# Editing a minibinder against a dienelactone hydrolase domain-containing protein

The target was a dienelactone hydrolase domain-containing protein from the Terrabacteria group, or possibly one domain of it.

Target sequence: MNRKNRKIFILHEIYGVNDFIQEQAVAFIDEHTEVECVHLYSDEKCFSYAQEKEAYLYFTNEIGFDTPVEKLVKQLRVAIQQYDKVIVIGFSVGATIAWQLSTLPLHRVVCVYGSRIRQYLDLQPSCPTLIVLPSLEKSFNVQDMKNALNHIHFVQTIQFAGEHGFMYCHNVTFHRESAIQAHMSIKNFL

Starting minibinder: MIRLTREELDAIRRKLRLARRQLGSRRAVRVAFAFYDELERNGGTYDPADPVLAHFVGLFLDRRR

Structure prediction before any mutation:
């Protein structure tokens, strides 16, 4: 029996552990890698992409960034003792949570289209951290955030054509070539 | 039209079996197996202009570095 020596924690968007997040988990599983989809919401709570406003308000009013970060610090400290390599991959709001967790002695951190990372630019990661950016975001200038992040030790940024959410094939913003290239870049970084 | 080799098809199948072991019968796993079965039925052949099948292959066929 192969012994798993790598654990990946996937942090979901405002929508919960949906088909996209589970698809990402399937993509990263191999003989030596265990993957866990972290439930930042109660089990089974999900919003559709048509419920963006409701999902956003639920995250901001009921969840926030602080509580998930506090809980995950404890969970990750245990995982570091159980696995040779502990990795966090976060999407959207999960990317901002992953960014805040990068101060832990993890193997790698990946933050995919985490727009709110701008609010935490005073952090210094303790491990290699990859920031995956679209070319366009509605609420801020992506190039300004990319420039700021490139000055932080341990941080790599990569940018792809597309908008927020470009990696999911059923999202209106899906961009197939960028999704494939982003996935390959993440795998190569890990 | 692109044709996957037997080795490539087997690699996808092995990944999906590992995913079923870890994740069970979740929808993402069932959908992935349905796409795999479609590829098998077509002899490993798919239209690269089909955005769903092209995405599936790109995501689950581990290309080596």
């Amino acid at each position: 029996m192969n012994r798993k020596n790598r654990k990946i924690f996937i942090l979901h968007e405002i929508y919960g552990v949906n088909d996209f997040i589970q698809e990402q988990a399937v993509a990263f599983i191999d003989e030596h890698t265990e993957v866990e989809c972290v439930h930042l919401y109660s089990d089974e709570k999900c919003f559709s992409y048509a419920q963006e406003k409701e999902a956003y308000l639920y995250f901001t009013n009921e969840i926030g960034f602080d509580t998930p970060v506090e809980k995950l610090v404890k969970q990750l400290r245990v995982a570091i003792q159980q696995y040779d390599k502990v990795i966090v991959i976060g999407f959207s709001v999960g990317a901002t949570i992953a960014w805040q967790l990068s101060t832990l002695p993890l193997h790698r951190v990946v933050c995919v289209y985490g727009s709110r990372i701008r609010q935490y630019l005073d952090l210094q990661p303790s491990c290699p951290t990859l920031i995956v950016l679209p070319s366009l975001e509605k609420s801020f200038n992506v190039q300004d955030m990319k420039n700021a992040l490139n000055h932080i030790h341990f941080v790599q940024t990569i940018q792809f054509a597309g908008e927020h959410g470009f990696m999911y094939c059923h999202n209106v913003t899906f961009h197939r070539e960028s999704a494939i290239q982003a996935h390959m870049s993440i795998k190569n970084f890990l | 039209m692109i044709r996957l080799t037997r080795e490539e098809l087997d690699a996808i199948r092995r990944k999906l079996r590992l995913a079923r072991r870890q994740l069970g019968s979740r929808r993402a796993v069932r959908v992935a197996f349905a796409f795999y079965d479609e590829l098998e039925r077509n002899g490993g052949t798919y239209d690269p202009a089909d955005p769903v099948l092209a995405h599936f292959v790109g995501l689950f066929l581990d290309r080596r570095r």

All structures and binding effects described here came from computational prediction, not from experiments at the bench.

1. The first design combined Q22V in helix 1 with P51A in helix 3, and it ranked far lower than the start. Binder Q22 had rested against target I29 and E34 and hydrogen-bonded to the backbone of T33 and V35, while P51 only grazed target R176. Valine cannot form those bonds, making it the likelier culprit, but the complex was too uncertain to inspect. The start remained the working design.

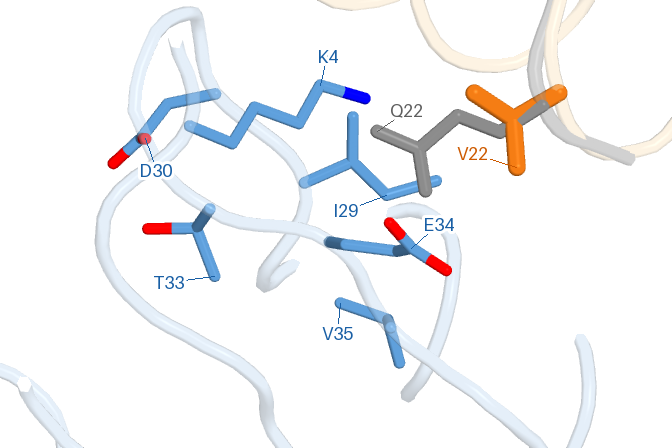
Q22V near target I29, T33, E34 and V35, with the old side chain gray, the new one orange and target residues blue. These views use one predicted model apiece and draw its polar contacts as dashes; the discussion ignores those that don't recur across predictions.

2. With L23A in helix 1 and R26K in the following loop, the binder was predicted to bind worse. Alanine lost the leucine's contact with target I29, and lysine only brushed target Q22, where arginine had packed. Binder A19 also lost touch with target V26. Both shorter side chains seemed to thin the interface, and neither was kept.

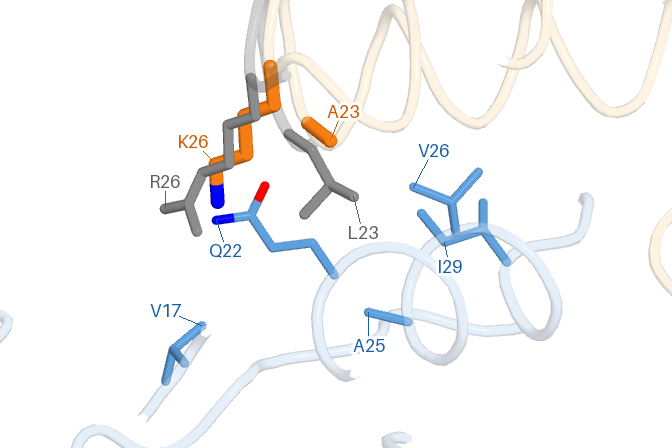
L23A and R26K beside target Q22, V26 and I29.

3. The calculation strongly disfavored Q22D paired with L59G and gave no reliable binding arrangement. In helix 3, L59 had lain against target E23, A27 and H183, with its backbone hydrogen-bonded to H183. Glycine removed that packing surface, while aspartate put a negative charge at a position near target E34. Either could have caused the drop.

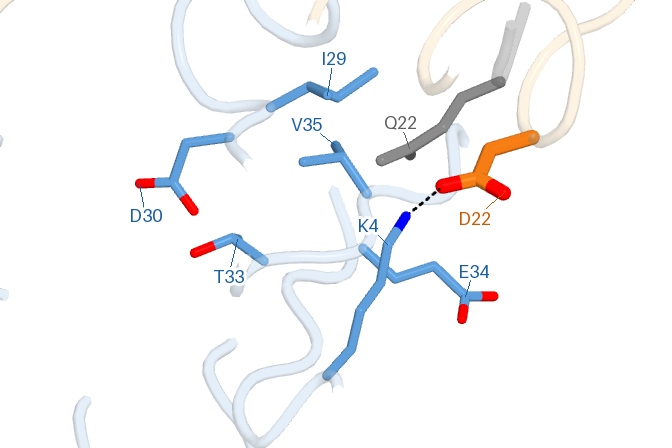
Q22D with target I29, D30, T33, E34 and V35.

4. Two phenylalanine edits, K15F and H55F, ranked far lower. K15 in helix 1 had hydrogen-bonded to the backbone of target A27 and I29, and H55 in helix 3 had bonded to target E23 while touching C169 and F174. Phenylalanine offers no equivalent polar group, but without a trustworthy model of the complex, the cause stayed unclear.

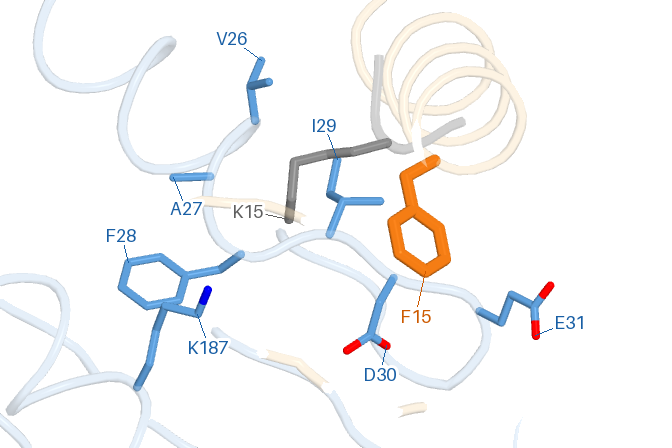
K15F near target A27, I29 and K187.

5. K15M together with Q22G was predicted to bind much worse, and the binder could not be placed with confidence. Both original side chains had reached from helix 1 to hydrogen-bond with the target backbone, which neither replacement can do. Glycine may also have made the helix less stable.

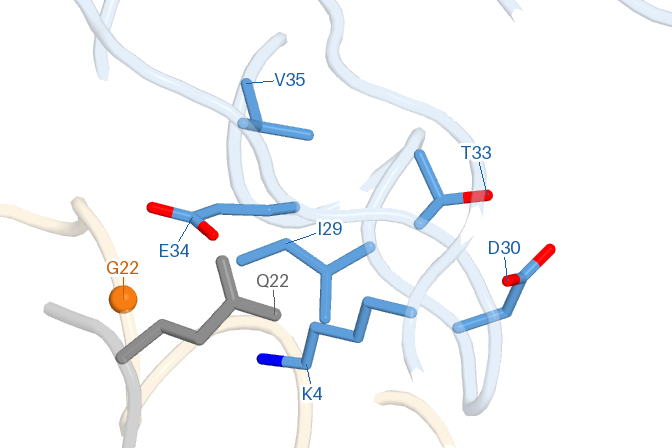
Q22G, overlaid on the earlier design's pose, near target I29, T33, E34 and V35.

6. P51Q and D62E left the ranking about the same. Q51 skimmed target F174 and R176, and in the binder's tail, E62 packed against target M184 and K187 in place of the aspartate's salt bridge to K187. Binder K15, L23 and H55 gained packing, though H55 lost its bond to target E23. These trades may have canceled out, and the start stayed the working design.

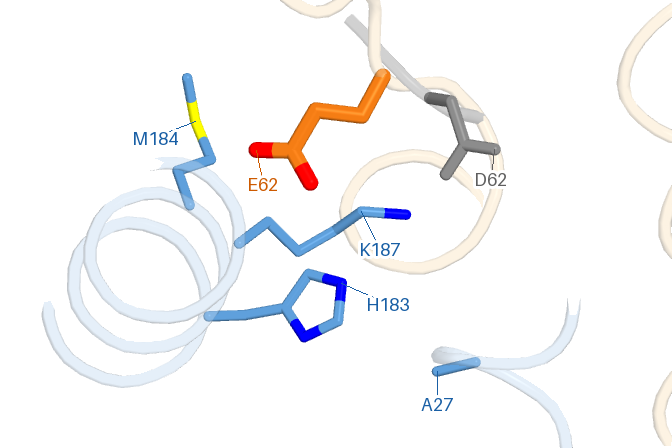
D62E beside target H183, M184 and K187.

7. V52E and F60N, both in helix 3, ranked higher. Position 52 had no consistent target contact before or after, and N60 only grazed target V26 and A27, where phenylalanine had packed. Target A27 gained packing from binder K15 and lost it from L59. The contacts did not readily explain the gain, though they suggested that the aromatic ring was dispensable. This became the working design.

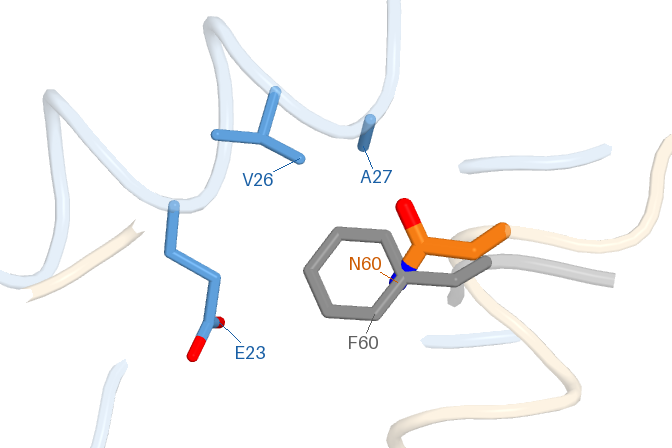
F60N with target E23, V26 and A27.

8. Adding Q22W and H55N was heavily disfavored. Tryptophan lay against target K4 and I29 but lacked the glutamine's bonds to the T33 and V35 backbone. N55 touched target C169, whereas the working design's histidine packed against F174. A bulky ring in a polar site and a small amide at a nonpolar patch were both plausible costs, and the edits were dropped.

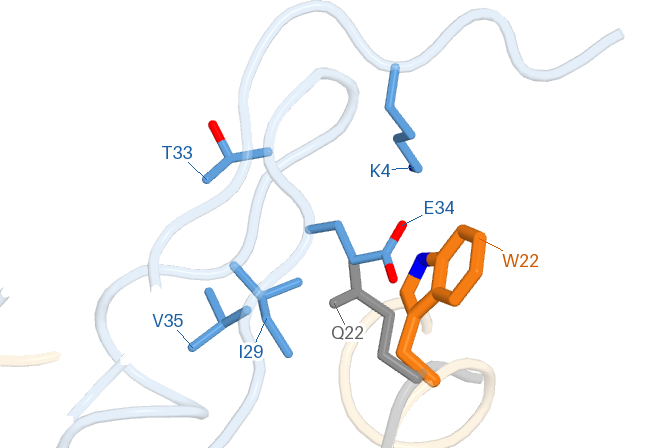
Q22W among target K4, I29, T33, E34 and V35.

9. The design carrying K15R and L23F ranked lower. Arginine hydrogen-bonded to the backbone of target I29 instead of A27 and remained near the like-charged target K187. Phenylalanine spread across target A25, V26, I29 and V35, but binder Q22 lost its bond to target T33, and binder R26 lost its packing against target Q22. The larger ring may have gained its contacts by displacing its neighbors.

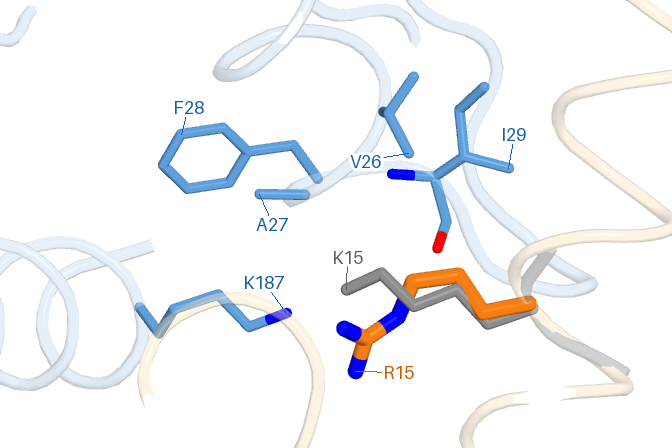
K15R beside target A27, I29 and K187.

10. Predicted binding was worse with L23V and A28H. In helix 2, histidine kept the alanine's contact with target Q22 and added a hydrogen bond, although binder R26 no longer packed there. Valine, like alanine earlier, lost contact with target I29, hinting that position 23 needed the reach of leucine.

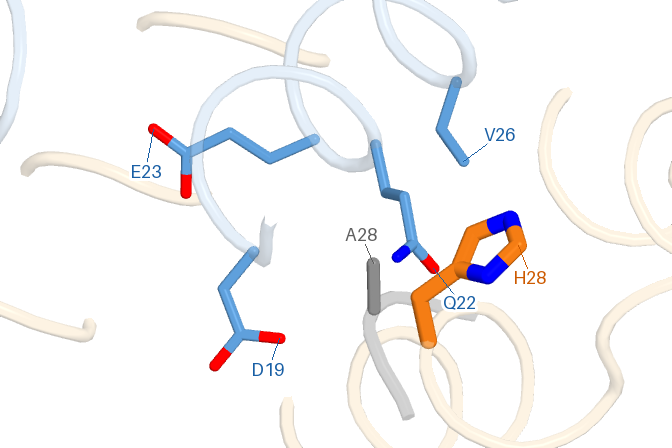
A28H with target D19, Q22, E23 and V26.

11. Q22H and G58L ranked far below the working design. Histidine still touched target I29 but made no bonds to the T33 and V35 backbone. L58 packed against target I180 and H183, which glycine had scarcely reached, yet binder H55 lost target F174 and the L59 backbone lost its bond to H183. The added bulk may have nudged helix 3 out of place.

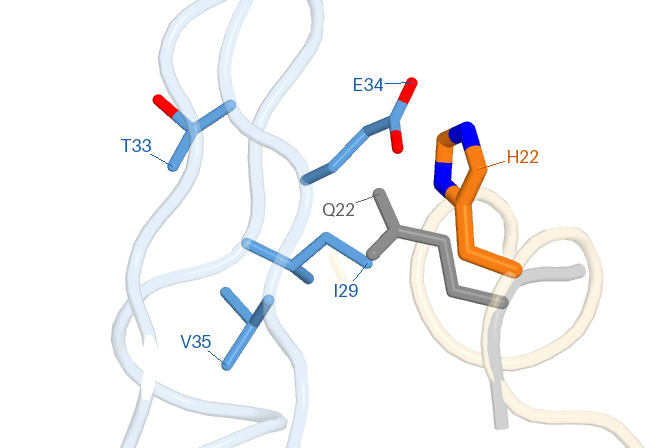
Q22H near target I29, T33, E34 and V35.

12. The pair K15W and L59F was strongly disfavored, with no dependable placement of the binder. K15 had touched target A27 and bonded to its backbone, while L59 sat against target E23, I180 and H183. Rigid aromatic groups may have fitted poorly at either site, but their effects could not be separated.

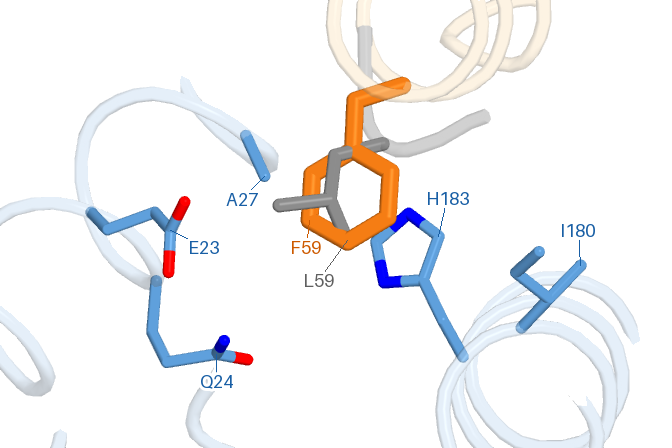
L59F beside target E23, A27, I180 and H183.

13. With Q22A and R26M, the binder was predicted to bind about as well as the working design. Alanine gave up the glutamine's hydrogen bonds and only brushed target I29. Meanwhile, M26 packed against target Q22 and C37, binder L23 gained target A25 and V26, and the binder's A28 backbone bonded to target Q22. Those gains may have compensated, so the glutamine's bonds were apparently not indispensable. The edits were not carried forward.

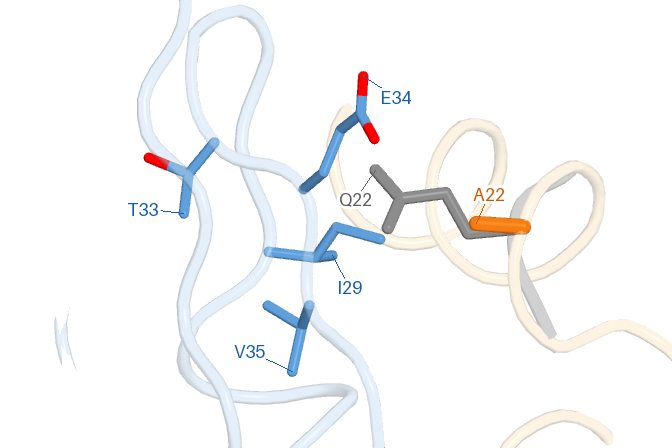
Q22A with target I29, T33, E34 and V35.

14. The calculation favored L53I and H55L in helix 3. Position 53 stayed off the interface, while L55 packed against both target C169 and F174, where histidine had held only F174. The backbone of binder P48 also gained a hydrogen bond to target R176. Leucine probably suited this nonpolar patch, although I53 could have helped through the binder's own fold. Both edits joined the working design.

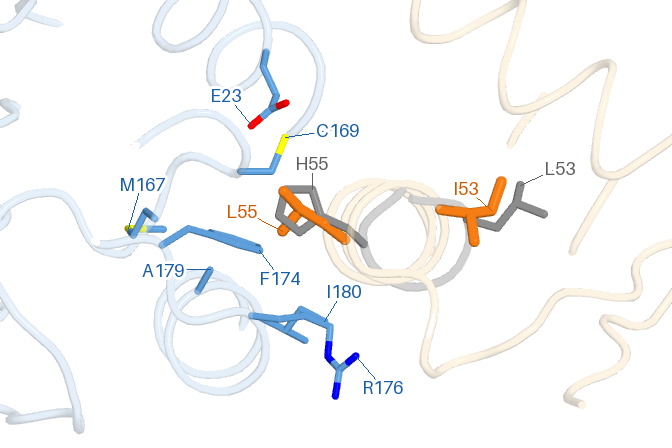
H55L and L53I, shown with target C169, F174 and R176.

15. L18R and L59Y ranked lower. In helix 1, arginine kept the leucine's contacts with target D30 and E31 and added I29, but formed no salt bridge with either acid. Tyrosine retained the contacts of L59, reached target A27 and hydrogen-bonded to the backbone of target M167. These richer contacts did not explain the decline, and both leucines stayed.

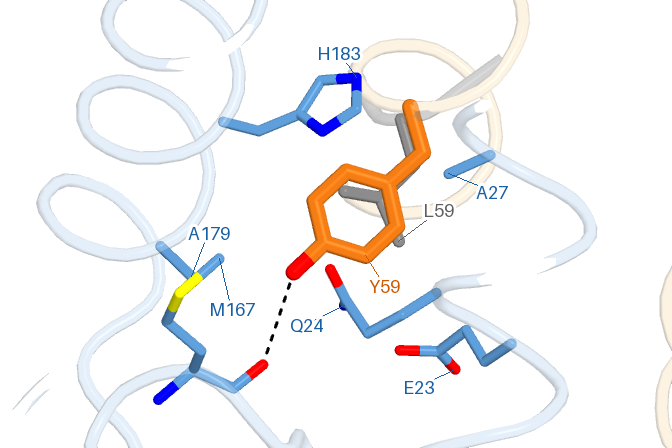
L59Y among target E23, A27, M167 and H183.

16. E52Y with R64Q made little difference to the ranking. Tyrosine settled against target C169 and H170, where glutamate had only skimmed H170, while glutamine in the tail lost the arginine's contact with target N188. The changes may have offset each other, or both may have mattered little. The working design was unchanged.

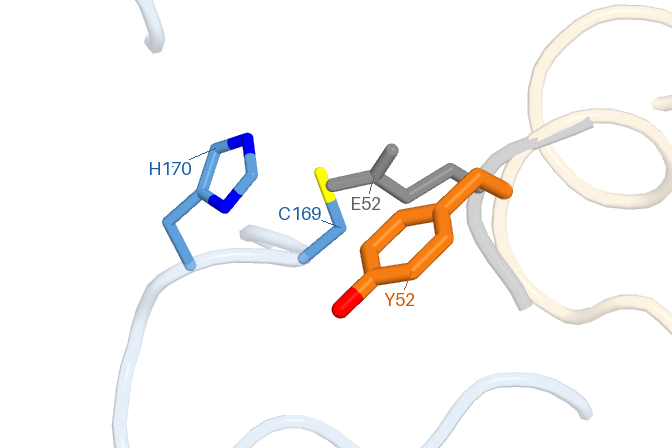
E52Y beside target C169 and H170.

17. Q22V, this time with R65Y, was predicted to bind far worse. Valine touched target I29 but lost the packing against E34 and the bonds to T33 and V35. Position 65 had no lasting target contact in either form, which pointed to Q22V as the main cost. Because alanine had been tolerated alongside R26M, valine's branched shape, less suited to a helix, may also have mattered.

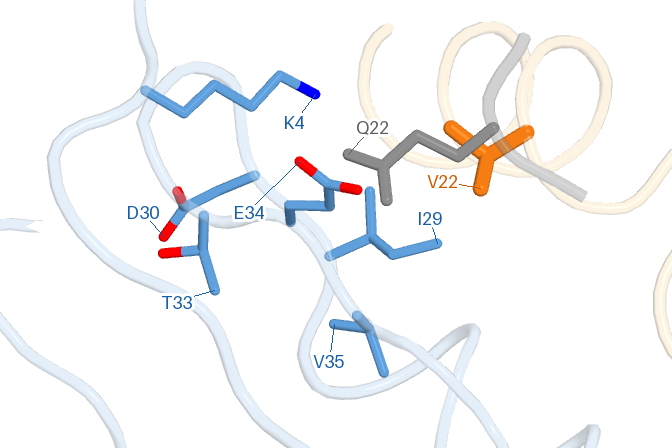
Q22V near target I29, T33, E34 and V35.

The best design overall was design 14, which carried V52E, L53I, H55L and F60N. It ranked far higher than the start, and its interface was predicted with confidence.

Final sequence: MIRLTREELDAIRRKLRLARRQLGSRRAVRVAFAFYDELERNGGTYDPADPEIALFVGLNLDRRR

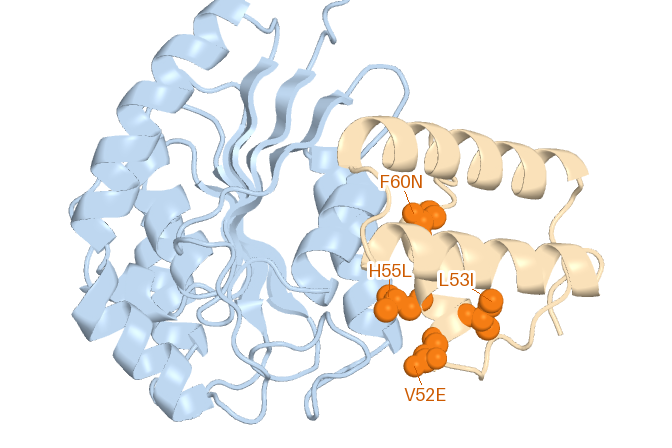
The whole final complex, with the target pale blue, the binder pale orange and the side chains that differ from the start as orange spheres.

On helix 1, the predictions favored polar side chains that reached the target backbone, with moderate nonpolar packing around them. Binder K15 bonded to target A27, and binder Q22 to target T33 and V35. Leucine at 23 covered target V26 and I29, supported by binder A19 on V26 and L18 against D30 and E31. Further along, binder R26 and A28 met target Q22, and binder R27 formed a salt bridge with target D19, although that arginine was never varied.

On helix 3, the predictions favored leucine at 55 against target C169 and F174, and leucine at 59 against target E23 and H183, with room for a small polar residue at 60. The binder's backbone also contributed, bonding to target R176 from P48 and A49 and to target H183 from L59.

Since edits came in pairs, the cautions remained inferences. The predictions argued against aromatic residues at binder positions 15 and 59, against shrinking or enlarging L23, and against bulk at 58. Most consistently, they disfavored replacing binder Q22, a change tolerated only as alanine alongside R26M.